The starting design is a nanobody against an anti-anti-sigma factor from an unclassified Leptospira, and it meets a largely helical face of that protein with all three CDRs.

Target sequence, possibly a single domain: MLVEFIQENDHLLISIMDDIMMDNSREFYIEFERIFVDERVSVKTLSLNFGEVRFMDSSGIGAIIKCTNKVKEEGINIIVFNLNKTLYSVFRLSGLQNILETLELDTFRERFPEFKPYLSKYND

Starting nanobody: QVQLVESGGGLAKPGGSLRLSCVATGTDVSNSFMGWYRQAPGKDRELVAEILSDEITNYADSVKGRFTISRDDAKNAVYLQMSDLKSEDTAVYYCNIIRFVVRGGRLTLSSYWGQGTRVTVSS

Co-folded model of the target and the binder:
């Protein structure tokens, strides 16, 4: 599976478990959409965890754009966090940072402490 | 109107080199992702290389170490240096530019393609 998810209250956390490239970007979007359609009624905030993602190509960026637009269409707040340096640059160059909120891991954990148990692999 | 013109294709022998160029008009490429794709007869178009910035590039496994993508934003151009050419590199090569546009709080991308330049590698 390319994604895992957990929901706390009205906040859905989706963790991306591999790089998103041309060969898997369609499968990634299908898995994302299935979770989102099932959960969106109870969700006010959706966060994407990129902690396992080292790289994305243009197809992966396209998939993230589709996800972001779909979430915003439902009036749901979208947050992205745990980007490495390369991904941060890609988000800036593509303009994704202009339509979604990006947070550093530590800022995310302080703001949303209810997710700390699920992010422990990045603590130590 | 965005237009892409490829050049530099032609006939090469195995082990030879070619340099493909693509020049864009009608847009500024400085905030664009650019790439080269190829299509051999009877096959689907496949990614060869893409360049997101001077420091962020991606290559198909079949061309790693042999091909180099580069860009010159001042000239509105993207290049593909092809070395150690093989018969399997025979294809029509297409330039691709992806632009990002923000409208109404949404981000969309537009993909533009050139007409292609033929590369033939044979003895």
């Amino acid at each position: 599976m390319l994604v895992e998810f957990i929901q706390e209250n009205d906040h859905l956390l989706i963790s991306i478990m591999d790089d998103i490239m041309m060969d898997n970007s369609r499968e990634f979007y299908i898995e994302f959409e299935r979770i989102f359609v099932d959960e969106r009624v109870s969700v006010k905030t959706l966060s994407l965890n990129f902690g396992e993602v080292r790289f994305m190509d243009s197809s992966g960026i396209g998939a993230i754009i589709k996800c972001t637009n779909k979430v915003k269409e439902e009036g749901i707040n979208i947050i992205v966090f745990n980007l490495n340096k390369t991904l941060y640059s890609v988000f800036r160059l593509s303009g994704l940072q202009n339509i979604l909120e990006t947070l550093e891991l530590d800022t995310f954990r302080e703001r949303f402490p209810e997710f700390k148990p699920y992010l422990s692999k990045y603590n130590d | 109107q965005v237009q892409l013109v490829e050049s530099g294709g032609g006939l090469a022998k195995p082990g030879g080199s070619l340099r493909l160029s693509c020049v864009a008009t009608g847009t500024d490429v400085s905030n664009s992702f650019m790439g080269w794709y190829r299509q051999a007869p009877g096959k689907d178009r496949e990614l060869v290389a893409e360049i997101l910035s001077d420091e962020i590039t991606n290559y198909a496994d079949s061309v790693k170490g042999r091909f180099t993508i580069s860009r010159d934003d001042a000239k509105n151009a993207v290049y593909l240096q092809m070395s150690d050419l093989k018969s399997e590199d025979t294809a029509v090569y297409y330039c691709n530019i992806i632009r990002f546009v923000v409208r109404g709080g949404r981000l969309t991308l537009s993909s533009y393609w050139g007409q292609g330049t033929r590369v033939t590698v044979s003895s």

Numbering is sequential along each chain, not an antibody scheme. The binder's CDR1 rests Phe33 on target Ser94, and its framework Tyr37 touches target Met22. In CDR2, Glu50 hydrogen-bonds to target Ser58 close to the like-charged Asp57, while Leu52, Ile56 and Asn58 cover target Phe55 and Val90. In CDR3, Phe100 and Leu107 flank target Ile65, and Arg106 lies against target Asn69.

All structures and binding effects here are computed, and none has been measured at the bench. Each trial is compared with the baseline, the best design up to that point.

Trial 1 combines Leu52Ile in CDR2 with Leu107Val in CDR3, and predicted affinity is higher. Ile52 still touches target Val90, and the smaller Val107 keeps target Ile65, Leu96 and Ile99 along with the backbone hydrogen bond to Asn69. Binder Val102 gains target Gly95, and Glu50 no longer sits close to target Asp57, which may ease repulsion. Both mutations enter the baseline.

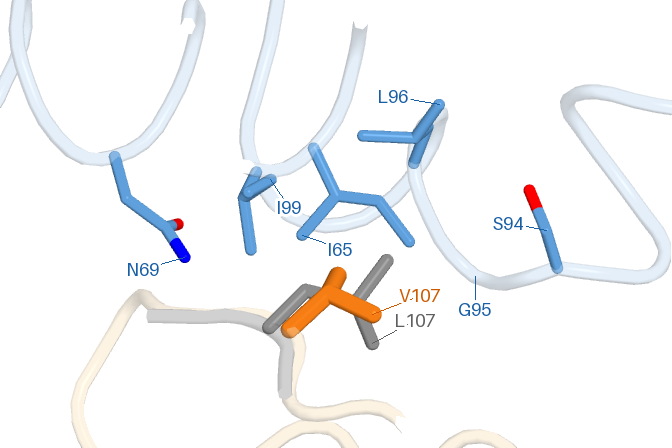
Leu107Val near target Ile65, Asn69, Leu96 and Ile99, with the old side chain gray, the new one orange and target residues blue. These views use one predicted model apiece and draw its polar contacts as dashes; the text goes by what most predictions agree on, which may be fewer bonds.

Trial 2, Glu50Gly with Asn58Thr in CDR2, is predicted to bind far worse. No reliable pose emerges, so the new contacts are unknown. Glu50 had bonded to both the side chain and backbone of target Ser58, which glycine cannot do, though disturbing Asn58 on target Phe55 could also matter.

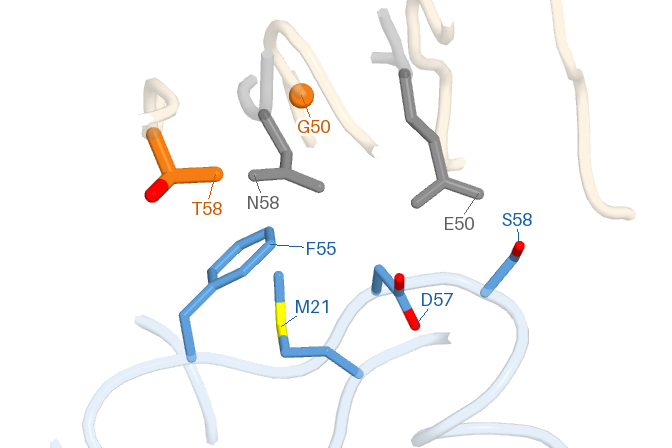
Asn58Thr and Glu50Gly with target Met21, Phe55, Asp57 and Ser58.

Trial 3 makes Ile98Asp and Phe100Ser in CDR3, for a large predicted loss. Asp98 hydrogen-bonds to target Ser58, which isoleucine only grazed, and Ser100 bonds to the backbone of target Ser94. However, the phenylalanine's contacts with target Ile61 and Ile65 disappear. The new polar bonds probably cannot repay leaving that hydrophobic helix surface uncovered.

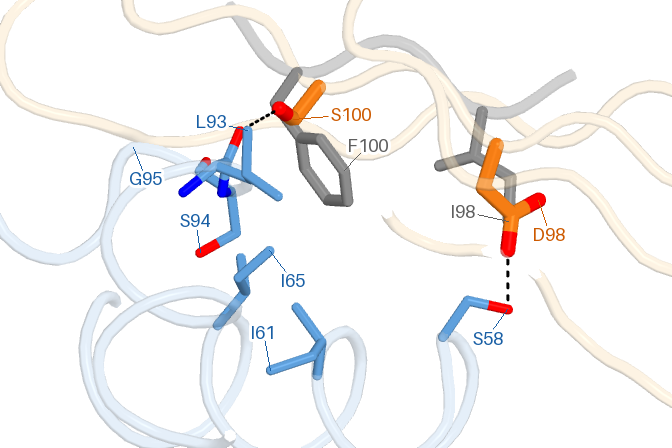
Phe100Ser and Ile98Asp with target Ser58, Ile61, Ile65 and Ser94.

In trial 4, Gly105Asn and Arg106Pro in CDR3 leave predicted affinity much lower. Gly105 had skimmed target Lys72 and Ile99, and Arg106 had rested on target Asn69, but the variant cannot be placed with confidence. Proline restricts the backbone, so it may distort the stretch where neighbouring Val107 bonds to Asn69.

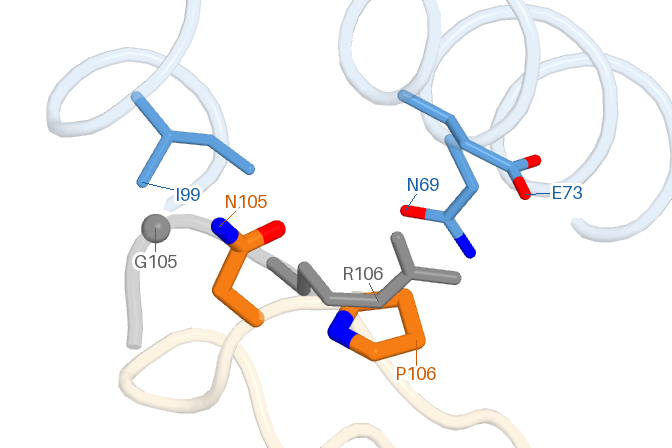
Arg106Pro and Gly105Asn with target Asn69, Glu73 and Ile99.

Trial 5 brings Ile52Leu and Ile56Val in CDR2 and Gly105Asn in CDR3, together a predicted gain. The restored Leu52 touches target Asp57 as well as Val90, Val56 keeps target Phe55, Thr86 and Val90, and Asn105 settles against target Lys72. Binder Phe33 picks up target Ile61 and Ser53 bonds to target Ser89, although Glu50 is near Asp57 again. The broader coverage may explain the result, with no single mutation isolated. All three carry forward, and the tolerance of Asn105 points to proline as the likelier problem in trial 4.

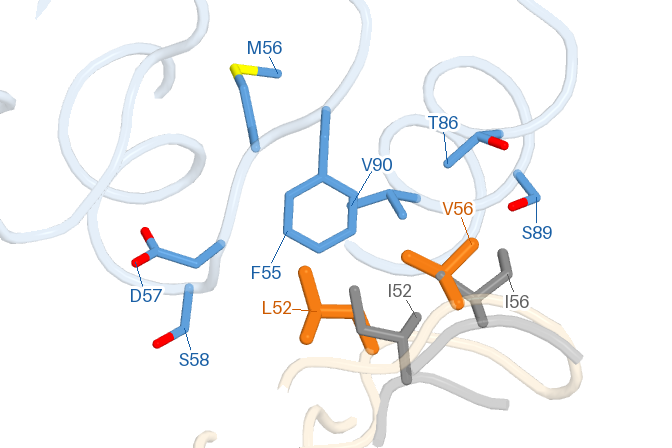
Ile56Val and Ile52Leu with target Phe55, Asp57, Thr86 and Val90.

Trial 6, Ser30Ile in CDR1 with Ile98Gln and Gly104Leu in CDR3, is predicted to be harmful. Positions 30 and 98 still only brush target Leu93 and Ser58, respectively, and Leu104 loses glycine's faint contact with target Ile99. Binder Asn31 gains a bond to the Leu93 backbone, but Val56 and Asn58 leave target Phe55, and Phe100 leaves target Ile61. These peripheral changes seem to cost packing elsewhere.

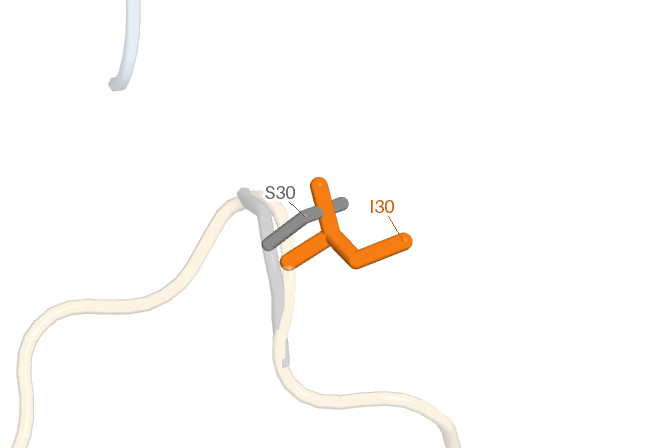
Ser30Ile, with no target residue close enough to be drawn.

Trial 7 pairs Ser53Asn in CDR2 with Ile98Trp in CDR3, and the design is predicted to bind much worse. Asn53 preserves the hydrogen bond to target Ser89, while Trp98 finds no stable partner. Binder Phe33 shifts from target Val90 and Leu93 to Asp57, and Leu52 moves from Asp57 to Leu93. The bulky tryptophan may be pushing its neighbours out of position.

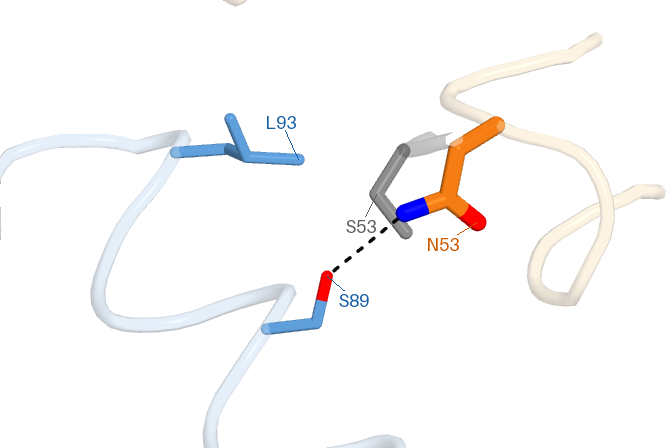
Ser53Asn with target Ser89 and Leu93.

With Ser53Thr in CDR2 and Leu109Glu in CDR3, trial 8 gives higher predicted affinity. Thr53 trades the hydrogen bond to target Ser89 for packing against Ser89 and Val90, plausibly helped by its extra methyl group. Leu109 had only grazed target Gly62 and Ile65, and Glu109 just skims Gly62, so the charge probably stays solvated. Either mutation could be responsible, and both join the baseline.

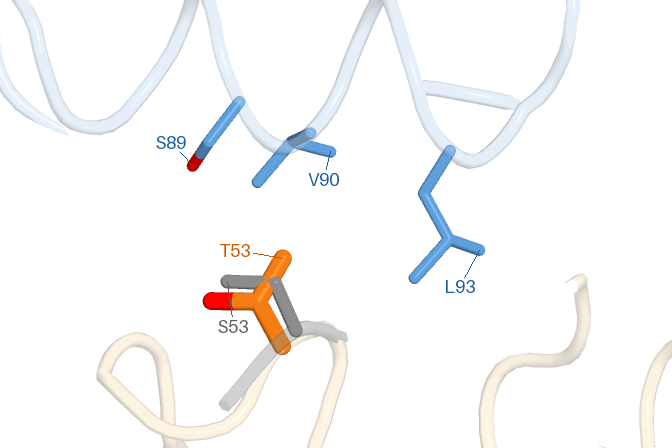
Ser53Thr with target Ser89, Val90 and Leu93.

Trial 9 tries Glu50Ser and Val56Tyr in CDR2, and the predicted loss is large. Tyr56 keeps target Thr86 and Val90, adds Phe55 and Met56, and bonds to the Met56 backbone. Ser50, however, makes no lasting contact, and binder Phe33 slips off target Val90 and Leu93. Removing the charge near target Asp57 apparently does not make up for losing the bonds to Ser58, though the tyrosine may share the blame.

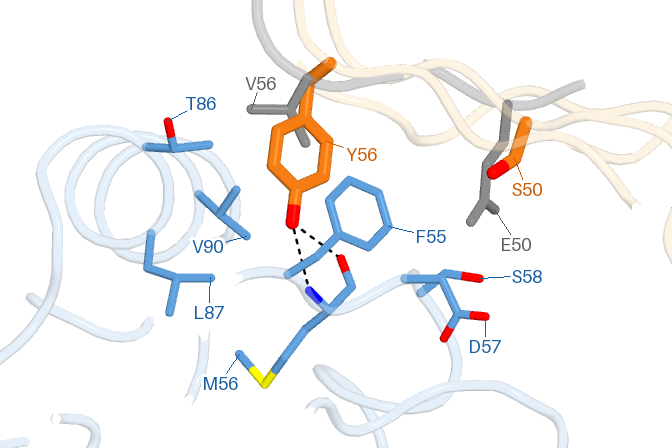
Val56Tyr and Glu50Ser with target Phe55, Met56, Ser58 and Val90.

Trial 10 changes CDR2 with Thr53Ile, Val56Ala and Asn58Lys, and predicted affinity is far lower. Thr53 and Val56 had both pressed on target Val90, while Asn58 lay lightly against target Met21 and Asp57. Enlarging one Val90 partner and shrinking another could spoil the fit, but without a trustworthy pose the cause stays open.

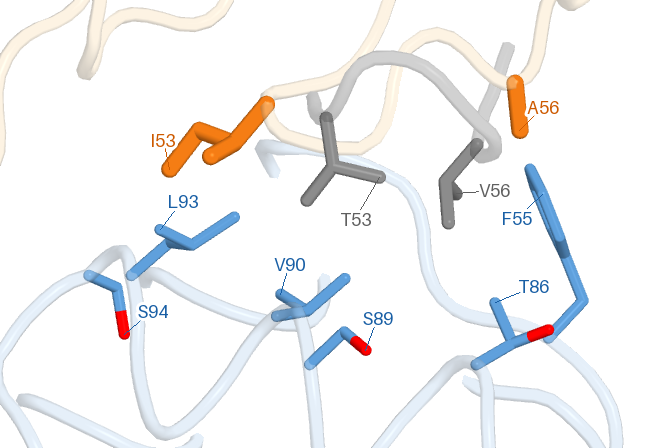
Thr53Ile and Val56Ala with target Thr86, Ser89 and Val90.

In trial 11, Asn31Met in CDR1 and Glu50Gln in CDR2 are predicted to be very harmful. Position 31 stays marginal beside target Leu93. Gln50 removes the charge clash with target Asp57 and still bonds to the Ser58 side chain, but loses the bond to its backbone. A carboxylate is a strong acceptor for a backbone NH, which may be why glutamine, serine and glycine all appear only in much weaker predicted binders.

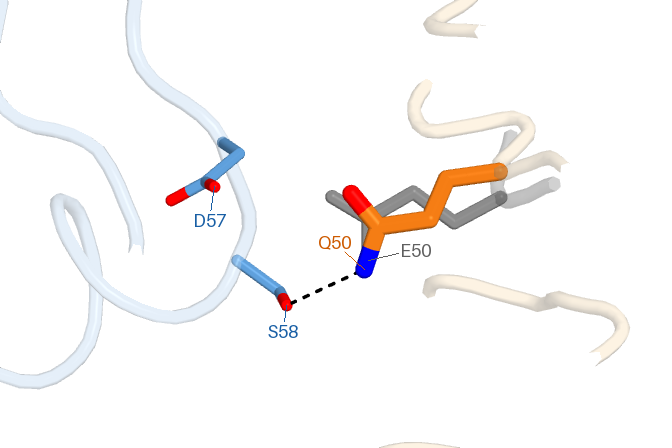
Glu50Gln with target Asp57 and Ser58.

Trial 12, Leu52Asn plus Val56Leu in CDR2, is another large predicted loss. The polar Asn52 leaves target Asp57 and hardly reaches Val90, and Leu56 exchanges target Thr86 and Val90 for Phe55. Binder Phe33 and Thr53 also come off Val90, so the likely cost is the breakup of the hydrophobic cluster around it.

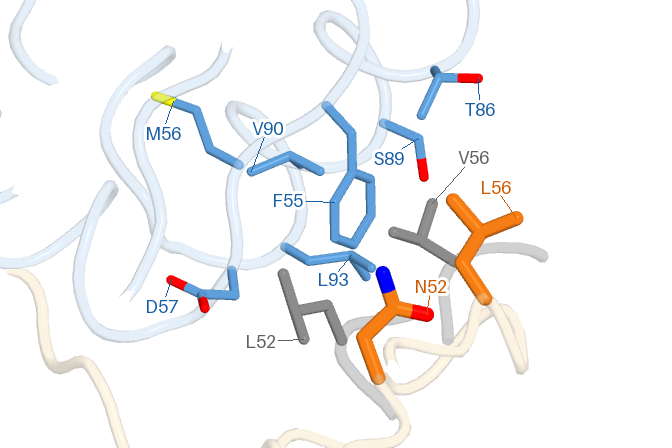
Val56Leu and Leu52Asn with target Phe55, Asp57, Thr86 and Val90.

Trial 13 spans the CDRs with Ser32Val, Leu52Ile and Ile98Thr, and is predicted to bind far worse. Val32 loses serine's light touch on target Leu93, Thr98 meets target Ser58, and Ile52 moves from target Asp57 and Val90 to Leu93. Binder Phe33 and Thr53 again leave Val90. Since Ile52 served in an earlier baseline, the trouble probably lies in its new surroundings or the accompanying mutations.

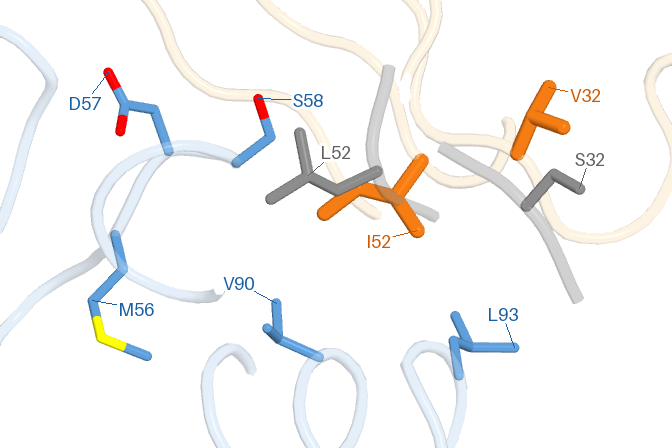
Leu52Ile and Ser32Val with target Asp57, Val90 and Leu93.

For trial 14, Phe33Ala in CDR1, Leu52Tyr in CDR2 and Val107Ile in CDR3 give much lower predicted affinity. Phe33 had covered target Ser58, Ile61, Val90 and Leu93, whereas alanine only grazes Leu93. Tyr52 takes over much of that surface and bonds to the Ser58 backbone, but binder Thr53 and Val56 lose Val90. Ile107 keeps valine's contacts, which suggests that the damage comes from relocating the aromatic ring.

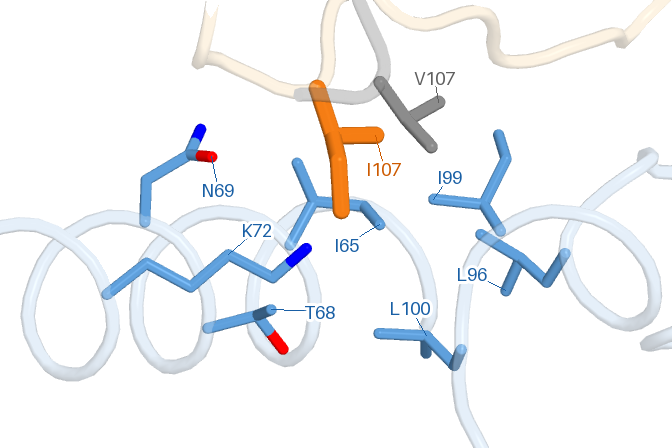
Val107Ile with target Ile65, Asn69, Leu96 and Ile99.

Trial 15 combines Asn31Ile in CDR1 with Arg106Thr in CDR3, and the pair is predicted to be harmful. Ile31 remains at the fringe of target Leu93. Thr106 still touches target Asn69 but cannot form the salt bridge that Arg106 makes with target Glu73 in the baseline, the most evident explanation.

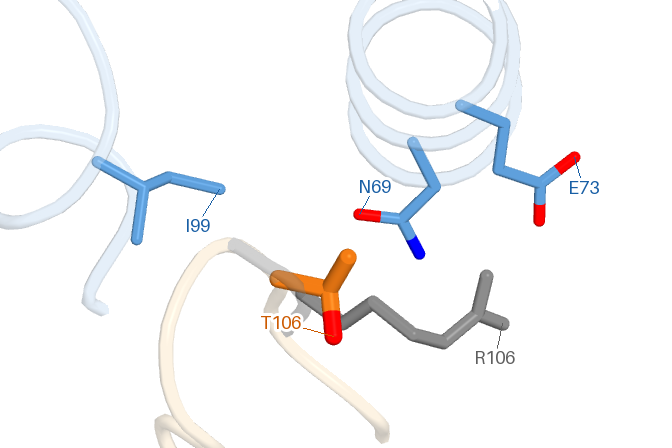
Arg106Thr with target Asn69, Glu73 and Ile99.

The best design overall is the one from trial 8, carrying Ser53Thr, Ile56Val, Gly105Asn, Leu107Val and Leu109Glu relative to the start. Its interface is confidently modelled, and it is predicted to bind far better than the starting nanobody.

Final nanobody: QVQLVESGGGLAKPGGSLRLSCVATGTDVSNSFMGWYRQAPGKDRELVAEILTDEVTNYADSVKGRFTISRDDAKNAVYLQMSDLKSEDTAVYYCNIIRFVVRGNRVTESSYWGQGTRVTVSS

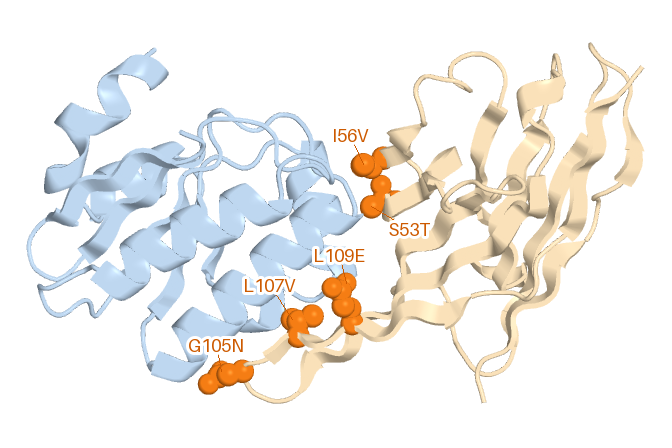
The whole final complex, with the target pale blue, the binder pale orange and side chains that differ from the start as orange spheres.

Because the mutations come in groups, the preferences at each position are inferences. The predictions favor aromatic side chains at binder positions 33 and 100, covering target Ile61 and Leu93, with Phe100 extending to Ile65. Around target Val90 they favor a snug set of modest side chains, namely Leu52, Thr53 and Val56. In CDR3 they favor an aliphatic residue such as Val107 on target Ile65 and Ile99, with its backbone bonded to Asn69, and they accommodate Asn105 against target Lys72. The preferred charged contacts are Glu50 bonded to target Ser58, despite nearby Asp57, and Arg106 paired with target Glu73.

The predictions argue against replacing Glu50, shrinking either phenylalanine, putting proline at 106 or pulling CDR2 off Val90. Extra hydrophobic bulk at marginal binder positions such as 30 to 32, 98 and 104 brings no predicted benefit in these combinations, and neither do new hydrogen bonds that come at the expense of the central packing.